The target is Type II secretion system protein N from Rhodanobacter sp. 115.

Target sequence: MGARVQGIWPMQLDADAQWQNVSVDENGRRVTLGNFHLHAQGNGGVIQLELGDDGTGPLQAAGHASLSPLSWRYTLVLKPRTNDPALRQWLAGFGKLAPDGSLQLHGSGGLARLTSRMEQ

Starting minibinder sequence: SRRFEIEGIMSGSPVAMLGFIAFLLKVLRERLEDVSEEEIRRILREAAEEARRRRGPYPFRIRFN

All structures and effects on binding described here come from computation, with no measurement behind them.

The first step makes the replacement Phe4Val in the binder's first strand, and predicted binding is much weaker. The phenylalanine ring lies against the target's Val24, Glu26 and Trp90, whereas valine reaches only Glu26. Valine generally suits a strand, so the likely problem is that it is too short to cover this patch. The starting sequence remains the working design.

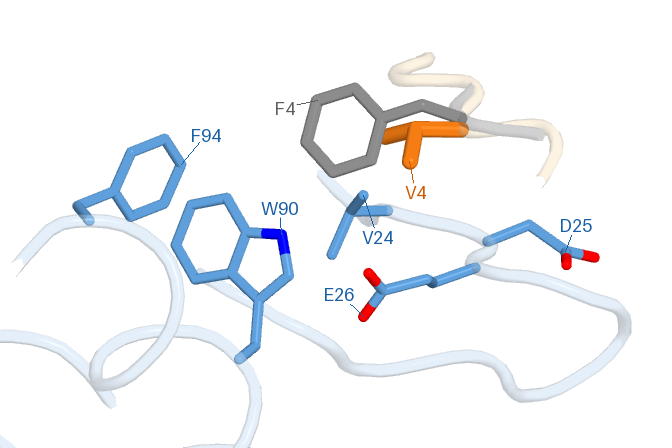
Phe4Val, with the old side chain in gray, the new one in orange and target residues, including Val24, Glu26 and Trp90, in blue. The close-ups each come from a single predicted structure, whose polar contacts are dashed; only those that persist from model to model count as bonds in the text.

At the same position, Phe4Tyr ranks lower than the working design. Tyrosine keeps the contacts with target Val24 and Glu26, but forms a hydrogen bond to Trp90 in place of packing against it. Retaining a ring seems to cost less than shrinking to valine, yet the polar contact apparently does not repay the lost nonpolar one. Phe4 stays.

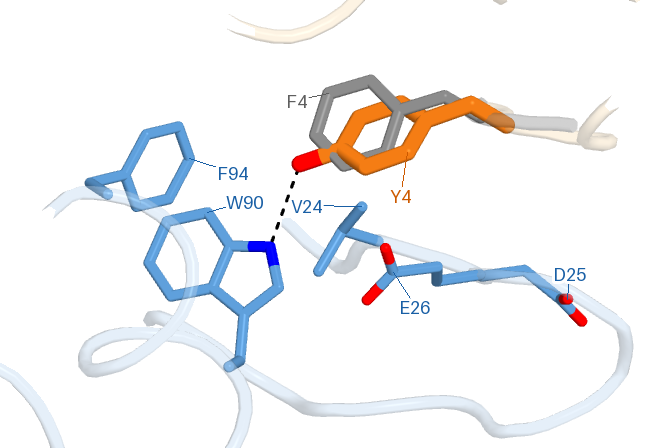
Phe4Tyr beside target Val24, Glu26, Trp90 and Phe94.

Farther along the strand, Gly8Ala is expected to hurt badly. Glycine only grazes target Gln20, Asn21 and Val22, and with alanine the binder cannot be placed reliably on the target. The flanking binder residues, Glu7 and Ile9, hydrogen-bond to the target's backbone, so there may be no room here for even a methyl group. Glycine is kept.

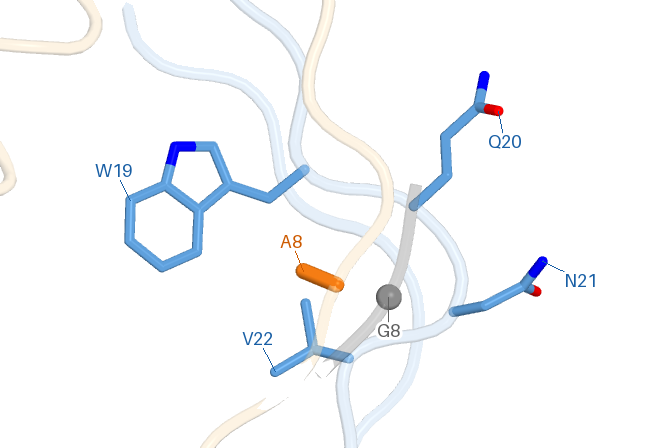
Gly8Ala with target Trp19, Gln20, Asn21 and Val22.

Glu30Tyr, in the binder's first helix, ranks far lower. Neither the glutamate nor the tyrosine holds a consistent contact with the target in this comparison. The replacement trades a charge for a bulky ring, but the contacts do not explain the penalty, and it is dropped.

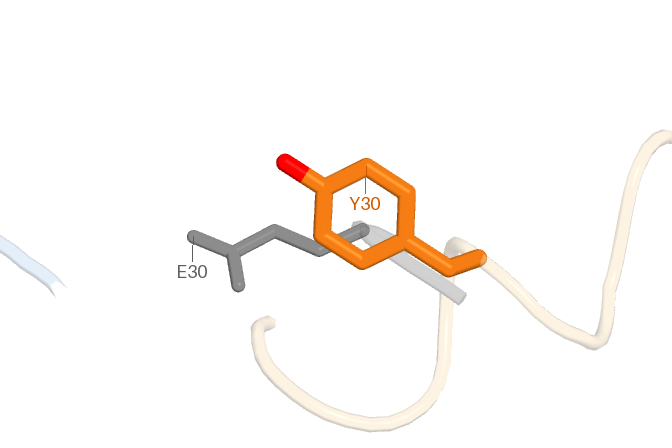
Glu30Tyr, with the old binder laid onto the new pose and no target residue near enough to draw.

With Lys26Met, in the same helix, predicted binding is stronger. Lysine rests against target Trp72 alone, while methionine also reaches Leu67 and Tyr74. A flexible, uncharged side chain plausibly suits this hydrophobic patch better than one ending in a charge that prefers water. Elsewhere, binder Ile6 gains contact with target Trp19, and binder Phe20 with target Ala17 and Gln18. Met26 becomes part of the working design.

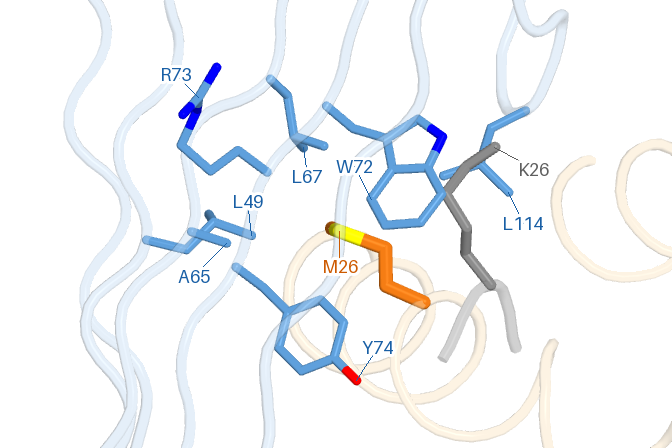
Lys26Met among target residues including Leu67, Trp72 and Tyr74.

Arg41Glu, in the binder's second helix, leaves the ranking essentially unchanged. Neither side chain has a lasting contact with the target, which probably explains why even a reversal of charge matters so little. The working design keeps Arg41.

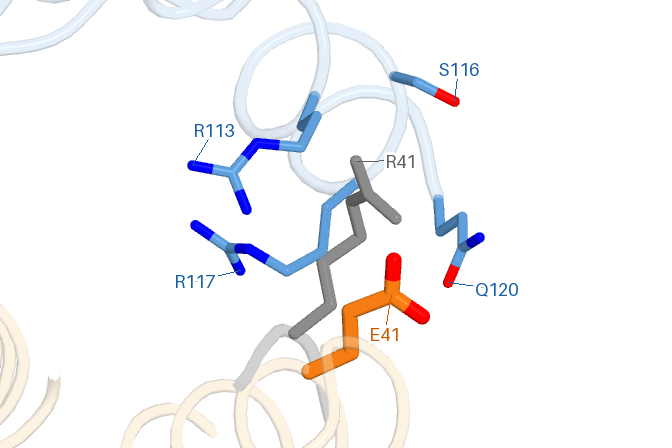
Arg41Glu with target Arg113, Ser116, Arg117 and Gln120.

Back in the first helix, Val27Ile makes predicted binding much weaker. Both residues touch target Tyr74, Leu76 and Phe94, so the immediate partners do not account for the drop. Over on the strand, however, binder Ile6 loses its contacts with target Trp19 and Val22. One reading is that extra bulk at an already snug site shifts how the binder sits. Val27 is retained.

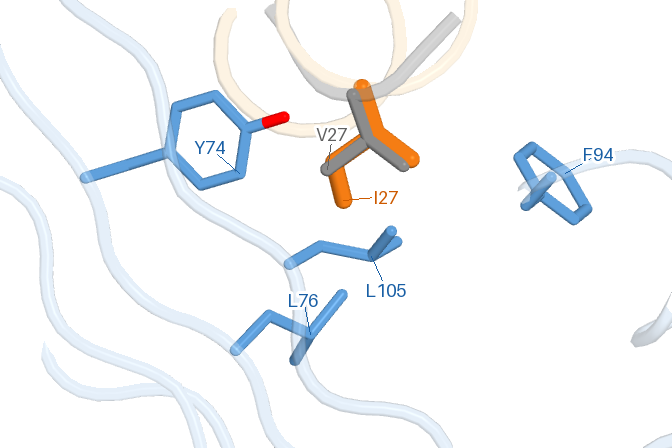
Val27Ile beside target Tyr74, Leu76, Phe94 and Leu105.

The next step, Ile6Val in the first strand, ranks lower. Isoleucine spans target Trp19 and Val22, while valine, one carbon smaller, keeps only Trp19. Binder Glu7 picks up packing against target Arg30, but this apparently does not make up for the reduced hydrophobic coverage. Ile6 stays.

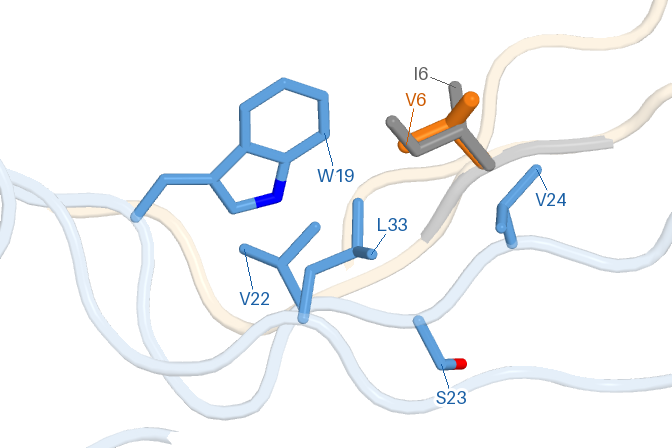
Ile6Val with target residues including Trp19, Val22 and Val24.

Predicted binding falls sharply with Leu28Ala, in the first helix. Leucine leans on target Phe94, and alanine has no persistent contact with the target. Trimming the side chain to a methyl group probably leaves a gap beside that aromatic ring, a loss that alanine's liking for helices would do little to repair. Leucine is kept.

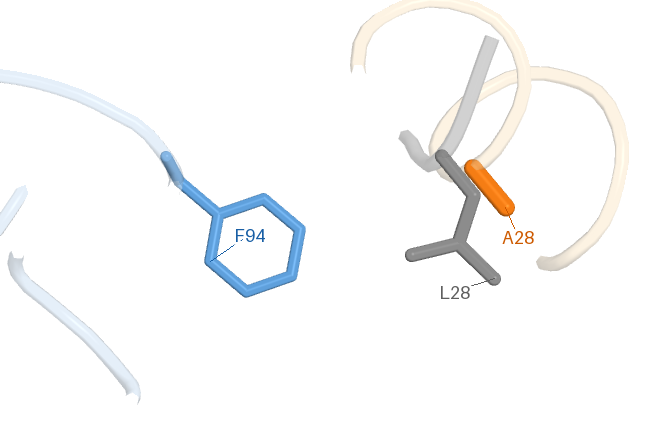
Leu28Ala next to target Phe94.

One helical turn earlier, Leu24Tyr ranks far lower than the working design. Leucine sits against target Trp19, but the tyrosine variant yields no trustworthy bound arrangement, so its contacts cannot be read. A large, rigid ring with a polar tip may simply not fit where leucine does. The replacement is set aside.

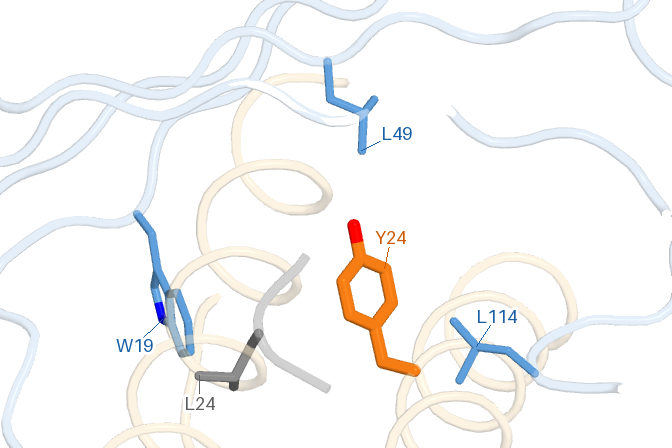
Leu24Tyr, with the variant laid onto the earlier design's pose, near target Trp19, Leu49 and Leu114.

Val27Tyr is expected to hurt a great deal. Tyrosine keeps valine's contacts with target Tyr74, Leu76 and Phe94 and extends to Leu105. Meanwhile binder Ile6 loses target Trp19, and binder Phe20 loses target Ala17 and Gln18. As with isoleucine, a larger residue here comes with lost packing elsewhere, suggesting that a local gain can disturb the overall fit. Valine again stays.

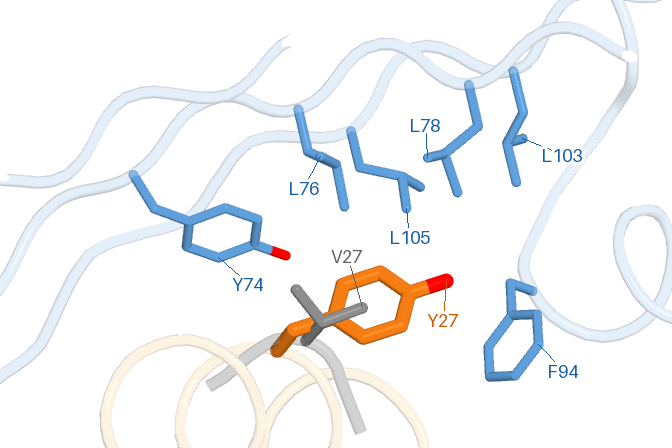
Val27Tyr among target residues including Tyr74, Leu76, Phe94 and Leu105.

Met26Phe gives much weaker predicted binding. Where methionine touches target Leu67, Trp72 and Tyr74, phenylalanine meets only Trp72. Binder Ile6 also loses target Trp19, and binder Phe20 loses target Ala17 and Gln18, although binder Glu7 and Ser13 gain packing with target Arg30 and Met1, respectively. Taken with the lysine result, this suggests that the site needs a side chain that is both nonpolar and able to bend. Met26 remains.

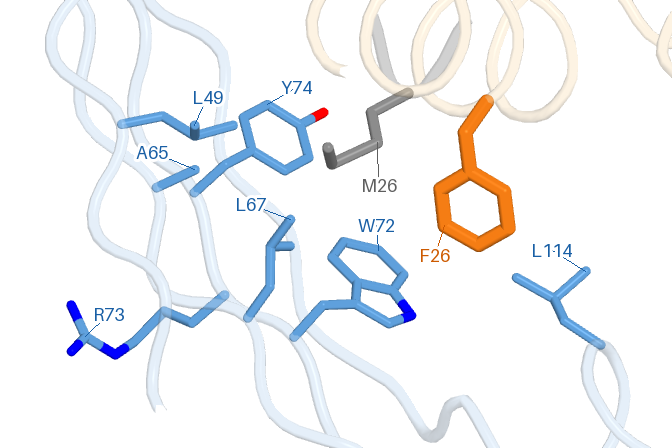
Met26Phe with target residues including Leu67, Trp72 and Tyr74.

Arg31Gln, also in the first helix, ranks lower. Arginine forms a salt bridge with target Glu26, hydrogen-bonds to the backbone of Trp90, and lies along Gly93 and Phe94. Glutamine, shorter and neutral, keeps only Phe94, so both reach and charge probably matter. Binder Arg2 takes up contacts with target Trp90 and Gly93, and binder Phe4 gains target Phe94. However, binder Arg3 loses its backbone pairing with target Asn27, binder Glu5 its salt bridge with target Arg30, and binder Ile6 its contact with target Val22. Arg31 is kept.

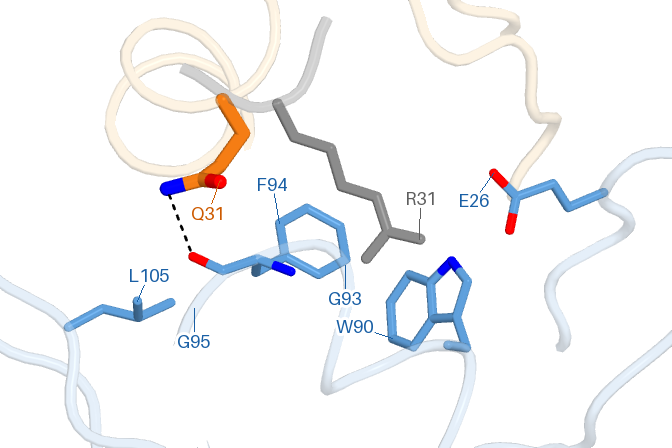
Arg31Gln beside target residues including Glu26, Trp90, Gly93 and Phe94.

In the second helix, Ile40Val weakens predicted binding. Neither residue touches the target consistently, yet binder Ile6 loses target Trp19 and Val22, and binder Phe20 loses target Ala17. New packing appears between binder Glu7 and target Arg30, and between binder Met17 and target Trp19. The effect may be indirect, with isoleucine supporting the fold that positions the interface. The working design is unchanged.

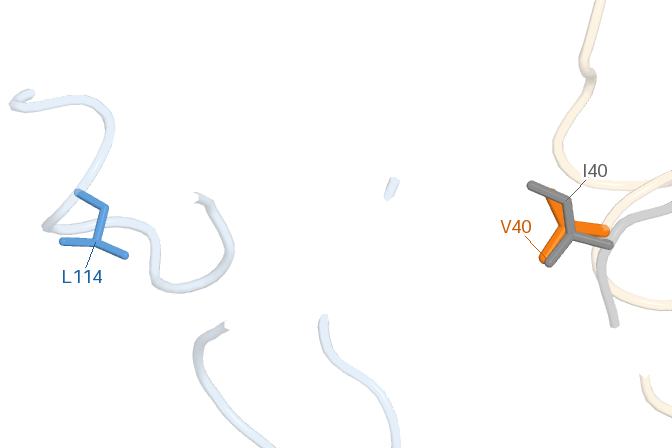
Ile40Val with target Leu114.

Met17Gln, in the first helix, is expected to help. Old and new side chains alike only brush target Ala17, so the local contacts leave the gain unexplained. The differences lie elsewhere: the backbone of binder Gly8 gains a hydrogen bond to target Trp19, binder Phe23 meets target Leu38, and binder Arg31 hydrogen-bonds to the backbone of target Gly93. A polar residue at this margin may let the rest settle more closely. Gln17 joins Met26 in the working design.

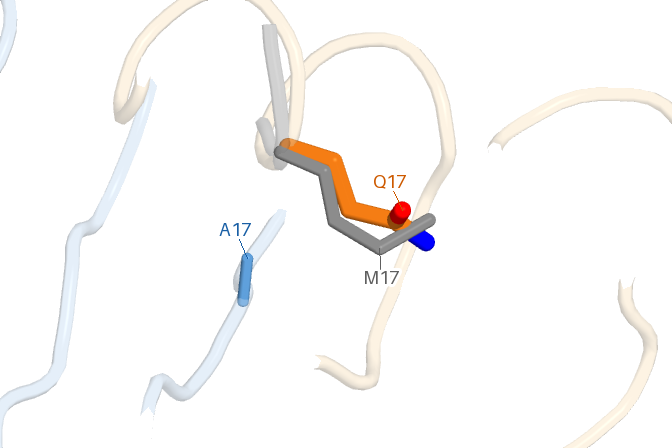
Met17Gln next to target Ala17.

With Ser11Gly, in the first strand, predicted binding is about the same. Serine and glycine both pair with target Gln18 through a hydrogen bond between backbones. That bond needs no side chain, which likely explains the tolerance. Ser11 is retained.

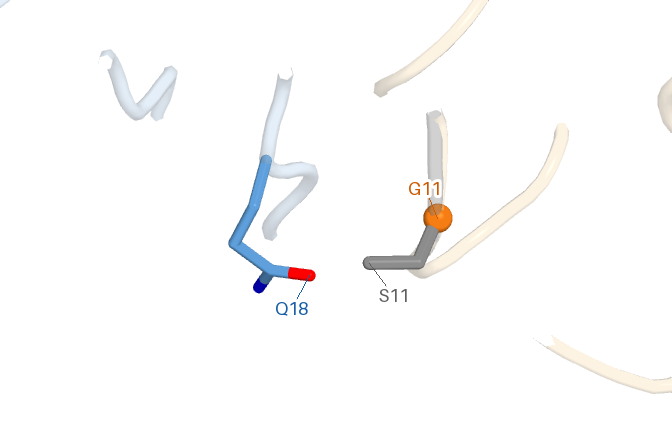
Ser11Gly beside target Gln18.

The best design overall is Met17Gln/Lys26Met. It ranks far higher than the starting design, and its interface is predicted with confidence.

Final sequence: SRRFEIEGIMSGSPVAQLGFIAFLLMVLRERLEDVSEEEIRRILREAAEEARRRRGPYPFRIRFN

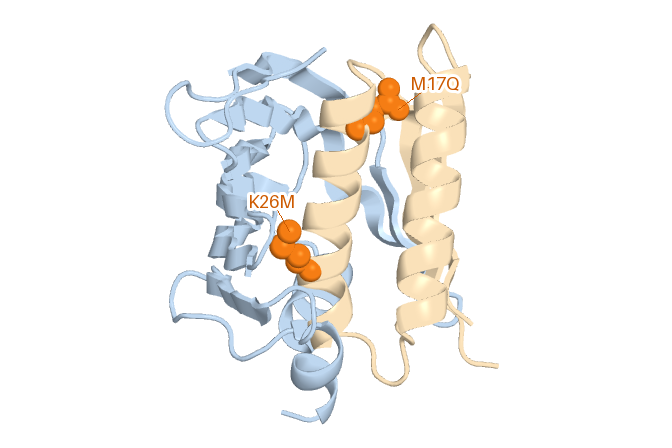
The whole final complex, with the target in pale blue, the binder in pale orange and the side chains changed by Met17Gln/Lys26Met as orange spheres.

Against this target, the predictions favor a binder that pairs a strand with the target's backbone and lays a largely hydrophobic helix face over the neighboring surface. Binder Arg3, Glu5, Glu7, Ile9, Ser11 and Ser13 make backbone hydrogen bonds along the target from Asn27 to Asp16, and the glutamates also form salt bridges with target Arg30. Among the residues tried on this strand, the preferences are phenylalanine at position 4, against target Val24 and Glu26, isoleucine at 6, against target Trp19 and Val22, and glycine at 8.

On the helix, binder Phe20 and Phe23 make broad modelled contacts, including with target Leu38 and Leu51, though neither is varied here. The predictions favor leucines at binder positions 24 and 28, against target Trp19 and Phe94 respectively, and a compact valine at 27. Position 26 does best with flexible, nonpolar methionine, which reaches target Leu67, Trp72 and Tyr74. Position 31 prefers long, positively charged arginine, which links target Glu26 with the helix bearing Trp90. At the margin, polar glutamine is favored over methionine at binder position 17.

The changes predicted to hurt include added bulk at binder positions 8, 24 and 27, a rigid ring at 26, a hydroxyl on the ring at 4, and shorter side chains at 4, 6, 28 and 31. Positions 11 and 41 tolerate the replacements tried, but a lack of direct contact does not make a position free to change. Binder Ile40 is preferred over valine without steadily touching the target, and binder Glu30, which hydrogen-bonds to target Tyr74 in the final model, is strongly preferred over tyrosine even before that bond appears.